# Fitting a nanobody to the helical face of YjcQ

A leucine sits almost at the end of our target's chain, offering a large nonpolar side chain right beside a lysine. The target is the YjcQ protein from Bacillales, and the leucine belongs to a helical surface that mixes hydrophobic, polar and positively charged residues. Every structure and outcome you will meet here came from a computational prediction, and no binding was measured at the bench.

Here is the target: MMELDKKQQVLVAIYTEYQKDLPNMSSVNHESLEMDEEIFVVALEKLLNEGLIIDVDFYLGGDYSLQTTKMTSYGLNYVEEKLGIEPTLSGAEKVKEVAKQATQFGYNELKDFASKVVAELLKG

And here is the starting nanobody: EVQLVESGGGLVQAGGSLRLSCVASGITVEDEALAWYRQPPGNERDWVATIYGTMTAVADSVKGRFTVSRDNAKNTLYLQMNSLEPEDTATYYCWDFFNDIWGQGTLVTVSS

Predicted starting complex, target first:
């Protein structure tokens, strides 16, 4: 059984949204991930410091915005290596692969996220 | 090799019930995103129901009448169809989203 820390969980969510042709990066937030806001903000700060993402806005009062947030090539590679995702897949295939790999490798921390991803992809 | 085999279709009177089965091989149904689709005669294939992990969803047209489930020990997906109407007449297919594999289909005919 593999485990992901909070920073890694946030990175996977950012990665997944980034794969869309028209990403809405602000849709990745502490409420959508059901994560404590302070923990989420600390995760963002760690991701920035490690060069895995860029362009996060932090405001006085503790608010943040991912509106302009982007994955770096290093961040993309990190997630793809961690989850065993082939880099040459299309964005849509990569999103599908996130849910598949989270389930098959037993990432319990991603179980609810993967279910939401599948529900989104299979909305009839 | 991934295979899905549907069964349980047949002729039933309006108001009746049927349970469709989809036996899987080459995958573990517990780990897959699986769905039921149906194709009414002369029409396109329509989504009916989805199951993945603890998530289930059904189309509005069958809500309250159809239930999707699985039996992990038998590696089988089910569609329980109650209060059947003539409009439910279709070939029903199971589909594995992750592998993009369809079963052969099973015909359900609902008569007045």
């Amino acid at each position: 059984m593999m485990e992901l820390d909070k920073k890694q969980q946030v990175l996977v969510a950012i990665y997944t949204e980034y794969q869309k042709d028209l990403p809405n990066m602000s849709s990745v937030n502490h409420e959508s991930l059901e994560m404590d806001e302070e923990i989420f903000v600390v995760a963002l700060e760690k991701l920035l410091n490690e060069g895995l993402i860029i362009d996060v806005d932090f405001y006085l009062g503790g608010d943040y915005s991912l509106q302009t947030t982007k994955m770096t090539s290093y961040g993309l590679n990190y997630v793809e290596e961690k989850l065993g995702i082939e880099p040459t897949l299309s964005g849509a295939e990569k999103v599908k692969e996130v849910a598949k790999q989270a389930t098959q490798f037993g990432y319990n921390e991603l179980k609810d996220f993967a279910s939401k991803v599948v529900a989104e992809l299979l909305k009839g | 090799e991934v295979q899905l085999v549907e069964s349980g279709g047949g002729l039933v009177q309006a108001g009746g019930s049927l349970r469709l089965s989809c036996v899987a091989s080459g995958i573990t149904v517990e780990d897959e995103a699986l769905a039921w689709y149906r194709q009414p005669p002369g029409n396109e294939r329509d989504w009916v129901a989805t199951i993945y992990g603890t998530m289930t969803a059904v189309a509005d047209s069958v809500k309250g009448r159809f239930t999707v489930s699985r039996d992990n020990a038998k590696n089988t997906l089910y569609l329980q169809m109650n209060s059947l109407e003539p409009e439910d007449t279709a070939t029903y297919y199971c589909w594995d989203f992750f592998n993009d594999i369809w079963g052969q289909g099973t015909l359900v005919t609902v008569s007045s």

Residues are numbered sequentially along each chain, with no antibody numbering scheme, so our leucine is the target's L122. In each round a script edited the baseline, meaning the best design up to that point. At the outset, the prediction could not place the nanobody on the target with confidence.

## The aromatic residues of CDR2 and CDR3, and their neighbours

Round 1 tried F97K in the nanobody's CDR3, and it came out behind in the prediction. An aromatic ring became a flexible, positively charged chain. Neither version had a reliable placement, so we have no contacts to explain the result.

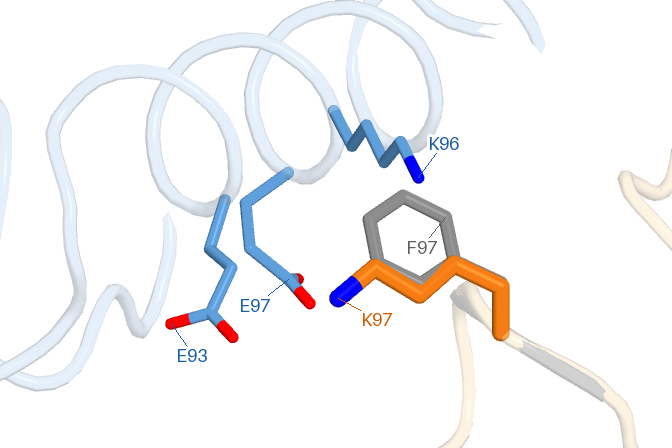
F97K near target E93, K96 and E97, with the old binder laid onto the new pose, the old side chain gray, the new one orange and target residues blue. The close-ups each come from a single predicted structure, whose polar contacts are dashed; some don't hold up in repeat predictions, and the text doesn't count them.

Round 2 paired edits in CDR1 and CDR2, A33R/Y52S, for a predicted loss. One added bulk and charge while the other removed a ring. The complex remained uncertain, and their effects could not be separated.

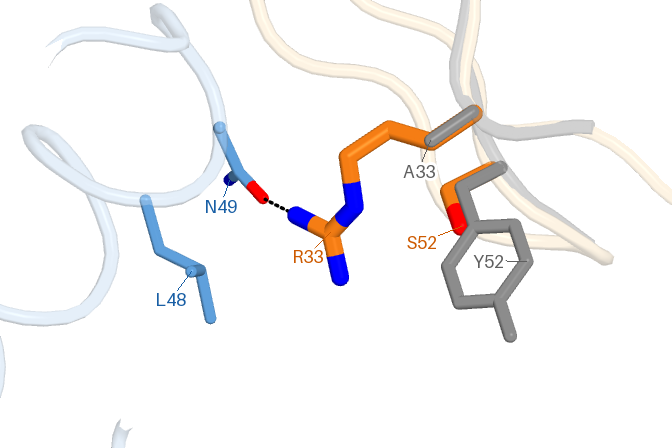
A33R/Y52S with target L48 and N49, the old binder overlaid on the new pose.

In round 3, F97G/F98D also fell behind the baseline. It stripped the adjacent rings from CDR3, leaving a glycine and an acid. Losing nonpolar surface may have mattered, though there was no dependable structure to check.

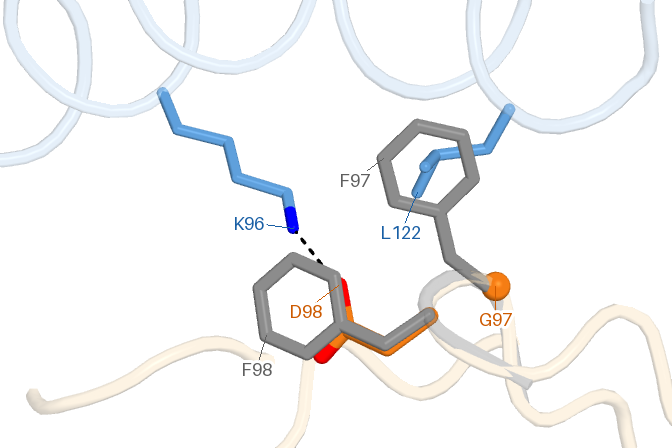
F97G/F98D with target K96 and L122, the old binder superimposed on the new pose.

Round 4 brought Y52W, and the result was a predicted loss. Enlarging this CDR2 side chain from a phenol to an indole left the docking unresolved.

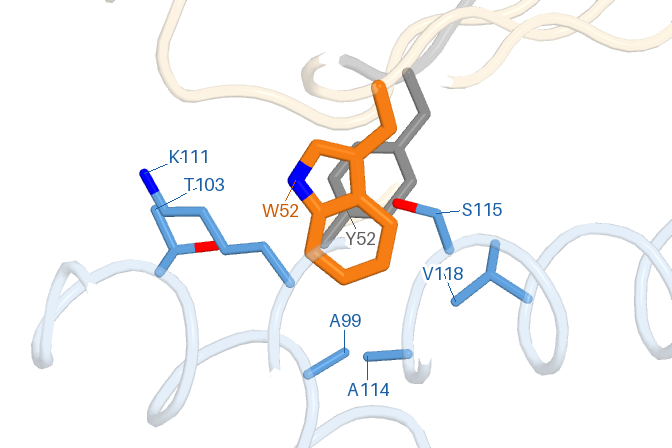
Y52W among target A99, T103, K111, A114, S115 and V118.

With A33M/F98Y, round 5 came out behind. CDR1 gained a longer nonpolar chain and CDR3 a hydroxyl, but no trustworthy interface emerged.

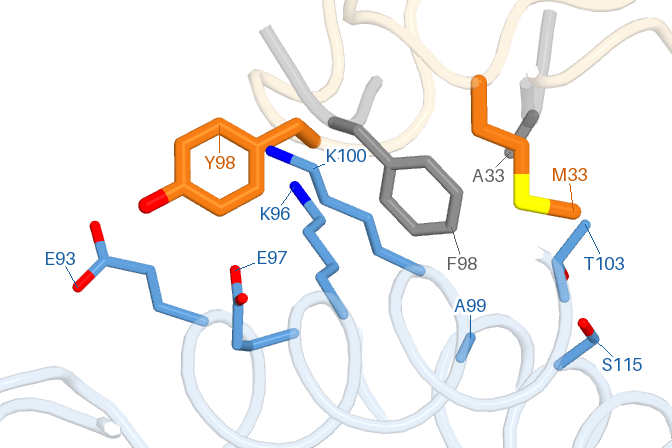
A33M/F98Y with target residues including K96, A99, K100, T103 and S115.

Round 6, A33P/F97L, gave a predicted loss. Proline restricts the backbone, and leucine keeps hydrophobicity while giving up the flat ring. With the placement still in doubt, we cannot say which mattered.

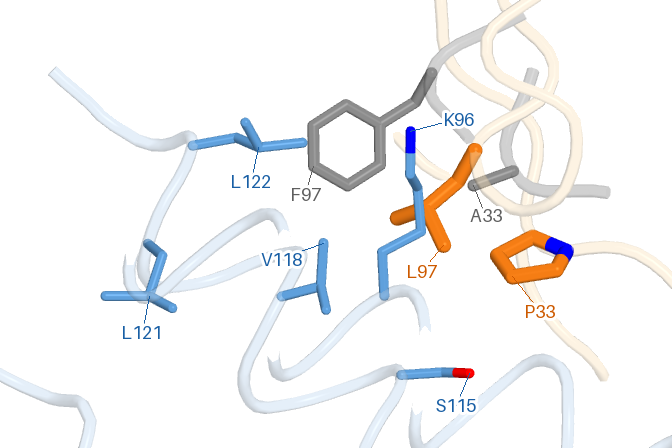
A33P/F97L near target K96, S115, V118, L121 and L122.

F98M stood alone in round 7, and the prediction put it behind. A flexible thioether replaced the CDR3 ring without settling the nanobody anywhere.

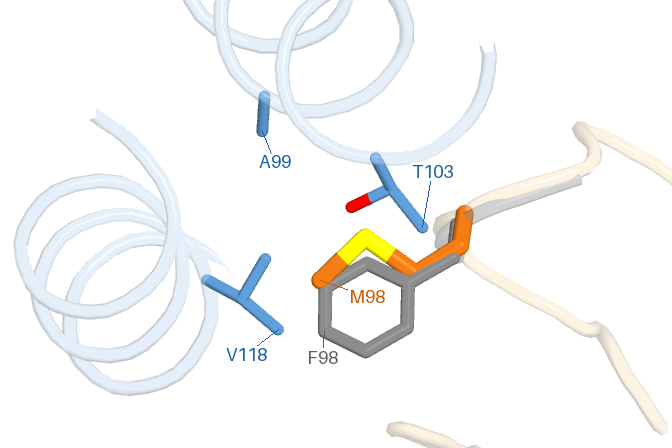
F98M beside target A99, T103 and V118, the old binder overlaid on the new pose.

Round 8 tried F98I at the same position, another predicted loss. Isoleucine and methionine are both hydrophobic, so perhaps the size or shape of phenylalanine counted, but there were no credible contacts to support that inference.

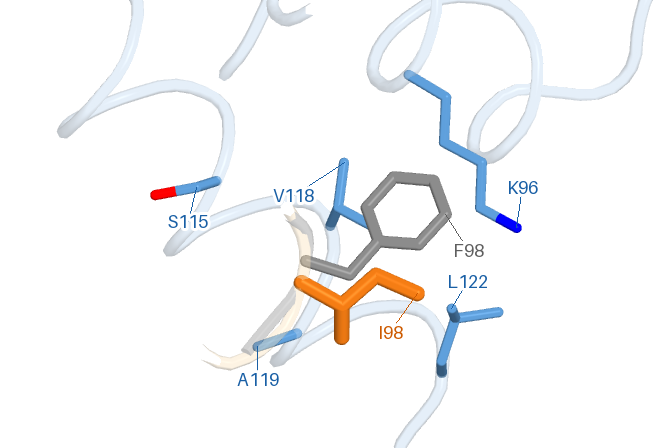
F98I with target K96, S115, V118, A119 and L122, the old binder laid onto the new pose.

In round 9, Y52S appeared without its earlier partner and came out behind. A small polar residue here was therefore unfavorable by itself in the starting design, for reasons the uncertain structure did not reveal.

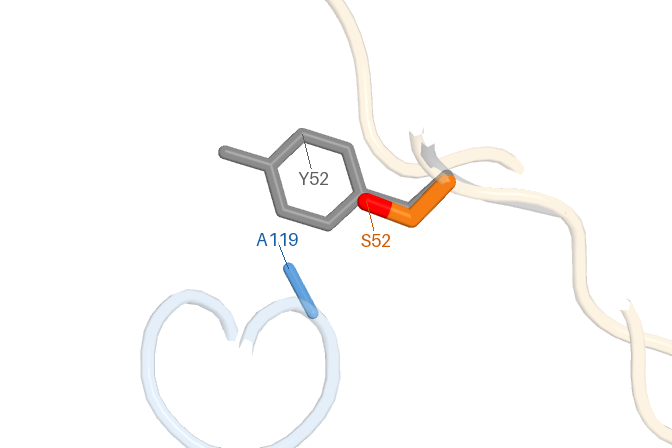
Y52S near target A119, the old binder superimposed on the new pose.

Round 10 made F97R, and a predicted loss followed. Like lysine, arginine brought positive charge, which might suit a lysine-rich surface poorly. Without a settled orientation, that remained a guess.

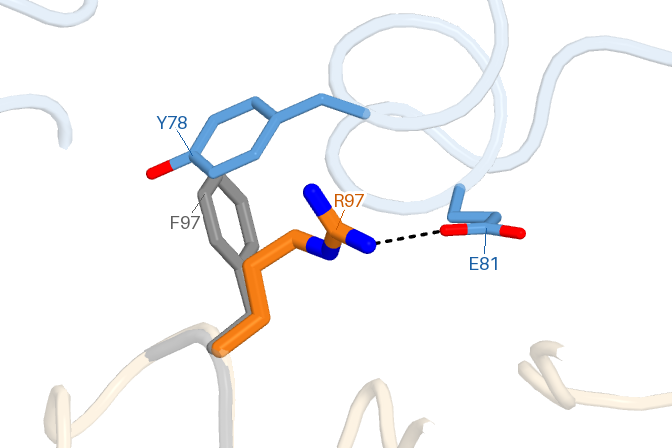
F97R with target Y78 and E81, the old binder overlaid on the new pose.

M55V/D100P, in round 11, finished behind the baseline. It shortened a CDR2 side chain and exchanged a CDR3 acid for proline, again without interpretable contacts. Our baseline was still the starting sequence.

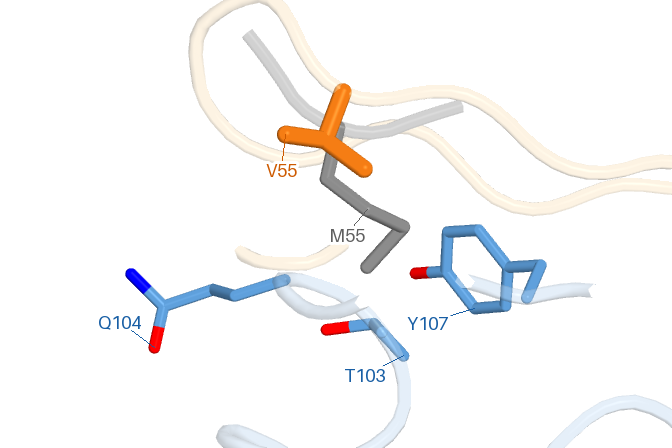
M55V near target T103, Q104 and Y107, the old binder laid onto the new pose.

Round 12 combined D31N/F97Y and came out ahead in the prediction, so both edits were carried forward. Now there was a confident complex to read. The nanobody's Y97 lay against the target's K96, V118 and L122, and its backbone formed a hydrogen bond with K96. An aromatic ring suits such a spot, because the long hydrocarbon stem of lysine can extend a hydrophobic patch.

Over in CDR1, N31 only grazed the target's T103 and Q104. You might be tempted to credit the tyrosine, but its hydrogen bond used the backbone, which phenylalanine also has, and removing the charge at position 31 could have mattered too. The predicted gain belonged to the pair.

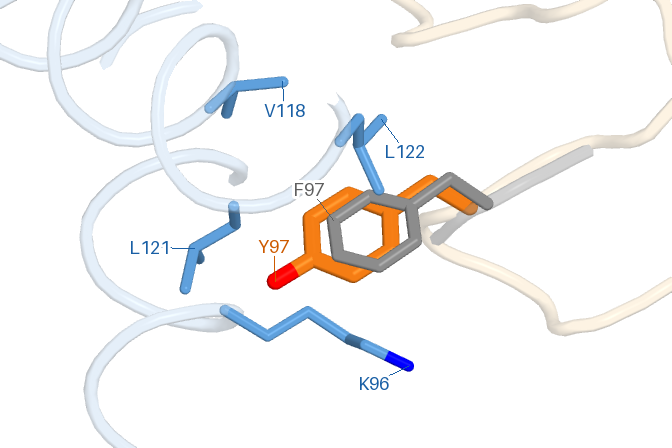
F97Y among target K96, V118, L121 and L122.

## The base of CDR3 and the target's L122

Round 13 made W95G, and the predicted loss was large. In the baseline, this tryptophan rested against the target's L122. Glycine left no side chain to do that, and the nanobody could no longer be placed reliably. The indole probably helped bury the leucine, although it may also have supported the shape of CDR3, which glycine would loosen. W95 stayed.

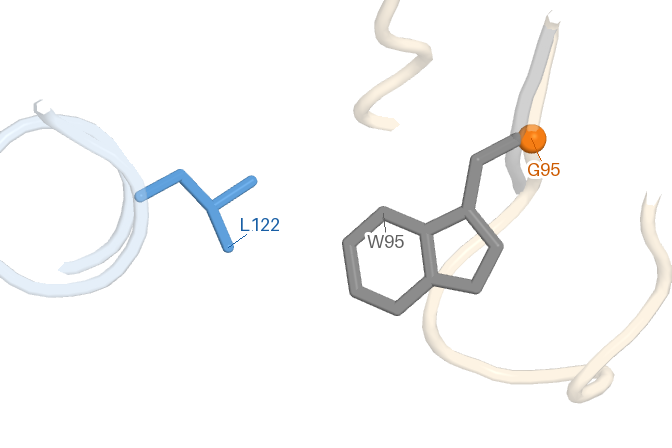
W95G beside target L122, the variant laid onto the earlier design's pose.

## CDR2 and the surface around the target's S115 and V118

In round 14, Y52I/Y97F came out about level, and the baseline was unchanged. The nanobody's Y52 had reached across the target's A99, T103, A114, S115 and V118, hydrogen bonding to T103 and to the backbone of A99. Isoleucine kept only the packing against S115 and V118.

Meanwhile, F97 preserved the tyrosine's contacts, including the backbone hydrogen bond, and added the target's L121. The nanobody's A33 also met target V118, and its F98 met target T103. Gains and losses may have cancelled. At least in this combination, a confident complex did not require the hydroxyl at position 97.

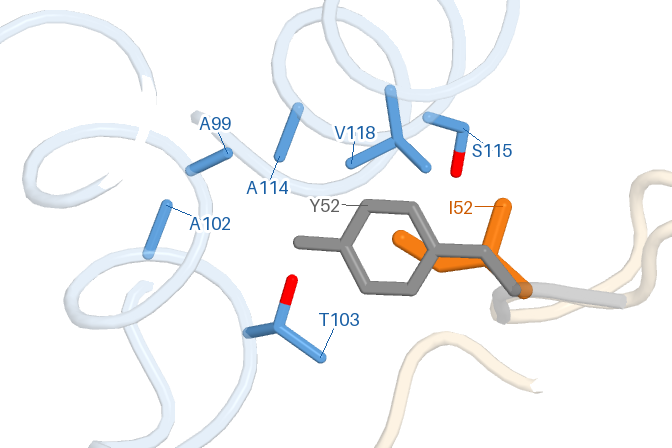
Y52I among target A99, A102, T103, A114, S115 and V118.

Round 15 tried Y52V alone, a predicted gain that became the new baseline. Valine also gave up the tyrosine's long reach and its hydrogen bonds, but it sat against the target's S115 and V118 and bonded to S115 through its own backbone. Elsewhere, the backbone of the nanobody's N31 formed a hydrogen bond with target Q104, its M55 reached target K116, and its F98 settled against target T103.

One reading is that a compact hydrophobic residue let the surrounding loops fit more closely. That would be compatible with isoleucine being tolerated, and with the earlier losses for bulky tryptophan and polar serine, though those came in a different background. Notice that the side chain with the broader contacts was not the favored one.

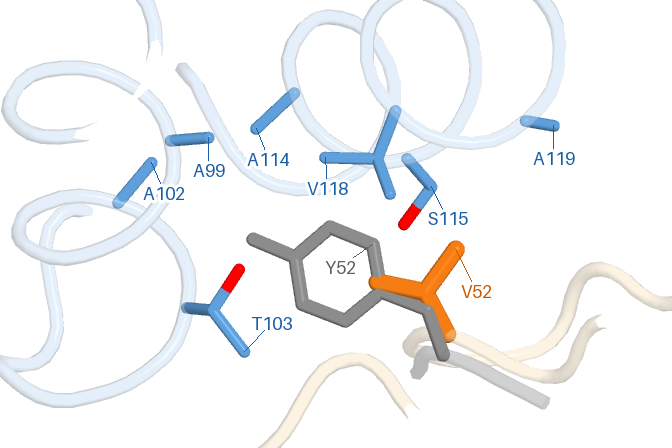
Y52V with target residues including A99, T103, S115, V118 and A119.

Next door, round 16 introduced G53N, which came out ahead and was kept. Glycine had only brushed the target's S115. Asparagine hydrogen bonded to that serine and to the backbone of target K111, while also leaning against K111. An amide can both donate and accept hydrogen bonds, which plausibly suited this polar edge of the site.

There was a trade, however. The nanobody's V52 lost its backbone bond to S115, and framework residue W47 lost a hydrogen bond to the backbone of target L122. The new interactions apparently outweighed those.

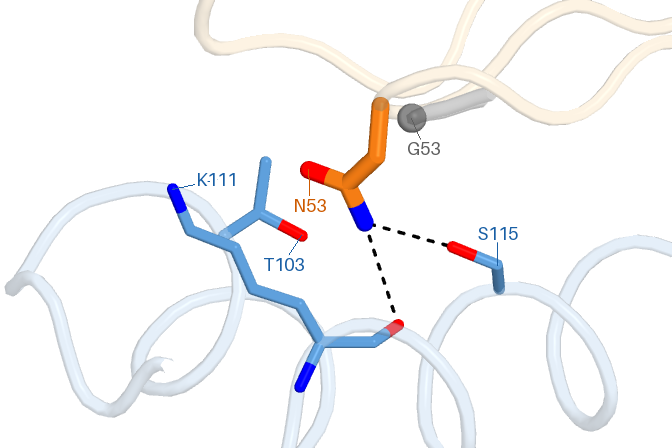
G53N near target T103, K111 and S115.

Round 17 made T50V/V52L, and this predicted gain carried both edits into the baseline. At position 50, threonine and valine each touched the target's L122. They have similar shapes, but valine has a methyl in place of the hydroxyl, making it a more natural neighbour for leucine.

At position 52, leucine held on to the target's S115 and V118 and extended to T103, recovering some of the tyrosine's reach without its rigid ring. The nanobody's M55 lost contact with target K116, and its Y97 with target L122. Better nonpolar fit is a reasonable explanation overall, but neither edit was tested alone.

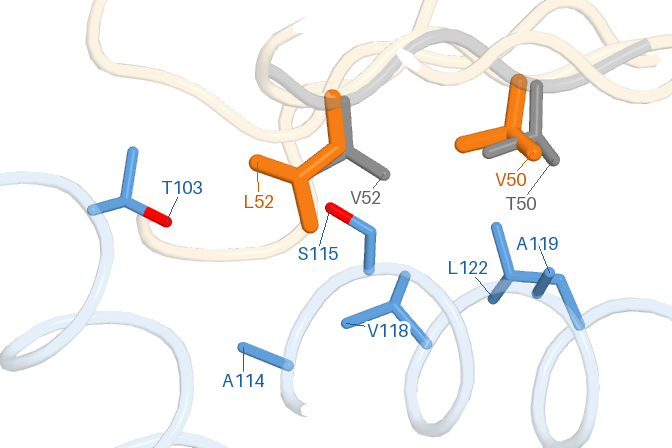
T50V/V52L among target T103, A114, S115, V118, A119 and L122.

## CDR3 and the helix around the target's K100

Round 18 tried F98D, which came out far behind in the prediction and was not kept. The phenylalanine had covered the target's A99, K100 and T103. With aspartate, the complex became uncertain again. You might expect an acid to pair with the nearby lysine, but the ring was probably using the nonpolar parts of those residues. A short carboxylate would cover them poorly and be costly to pull out of water.

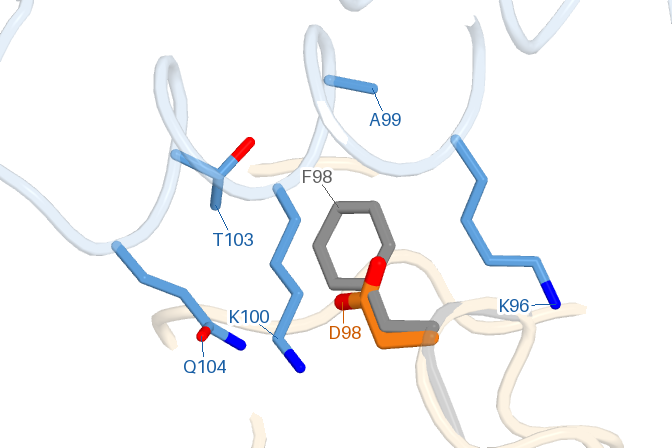
F98D with target K96, A99, K100, T103 and Q104, the variant laid onto the earlier design's pose.

## The whole interface

The best design was the one from round 17, carrying D31N/T50V/Y52L/G53N/F97Y. It came out far ahead of the start, with a confidently predicted interface.

Here is its sequence: EVQLVESGGGLVQAGGSLRLSCVASGITVENEALAWYRQPPGNERDWVAVILNTMTAVADSVKGRFTVSRDNAKNTLYLQMNSLEPEDTATYYCWDYFNDIWGQGTLVTVSS

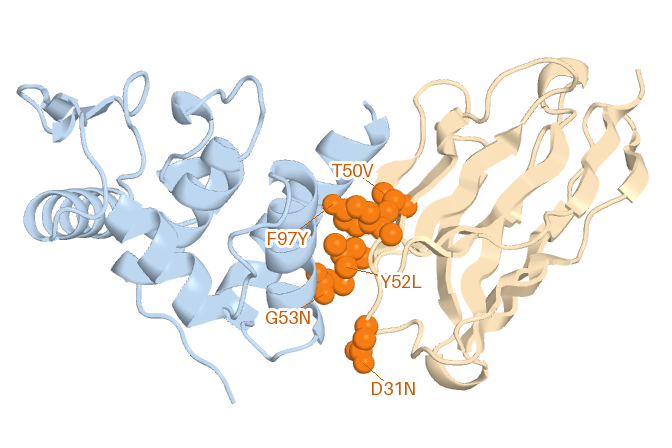
The whole final complex, with the target pale blue, the binder pale orange and the side chains that differ from the start shown as orange spheres.

So what does this target want from a binder? The predictions favored a hydrophobic surround for its L122, supplied by the nanobody's W47, V50 and W95, with W47 also touching target K123. They favored aromatic rings at binder positions 97 and 98, the first lying against target K96 and V118, the second against A99, K100 and T103.

In CDR2, they favored a branched aliphatic residue at position 52, over the target's S115 and V118, with the binder's M55 resting nearby on S115 and A119. Polar groups completed the modelled interface: the binder's N53 hydrogen bonded to target K111 and S115, while its E32 and the backbone of its N31 bonded to target Q104.

The predictions argued most strongly against removing the side chain of W95 or putting an acid at position 98. More tentatively, because those complexes were uncertain, they disfavored positive charge at 97, nonaromatic replacements at 98, and serine or tryptophan at 52. For predicted binding to this surface, keep the CDR3 rings, fit moderately sized hydrophobic side chains beside them, and place hydrogen bonding groups around the edge.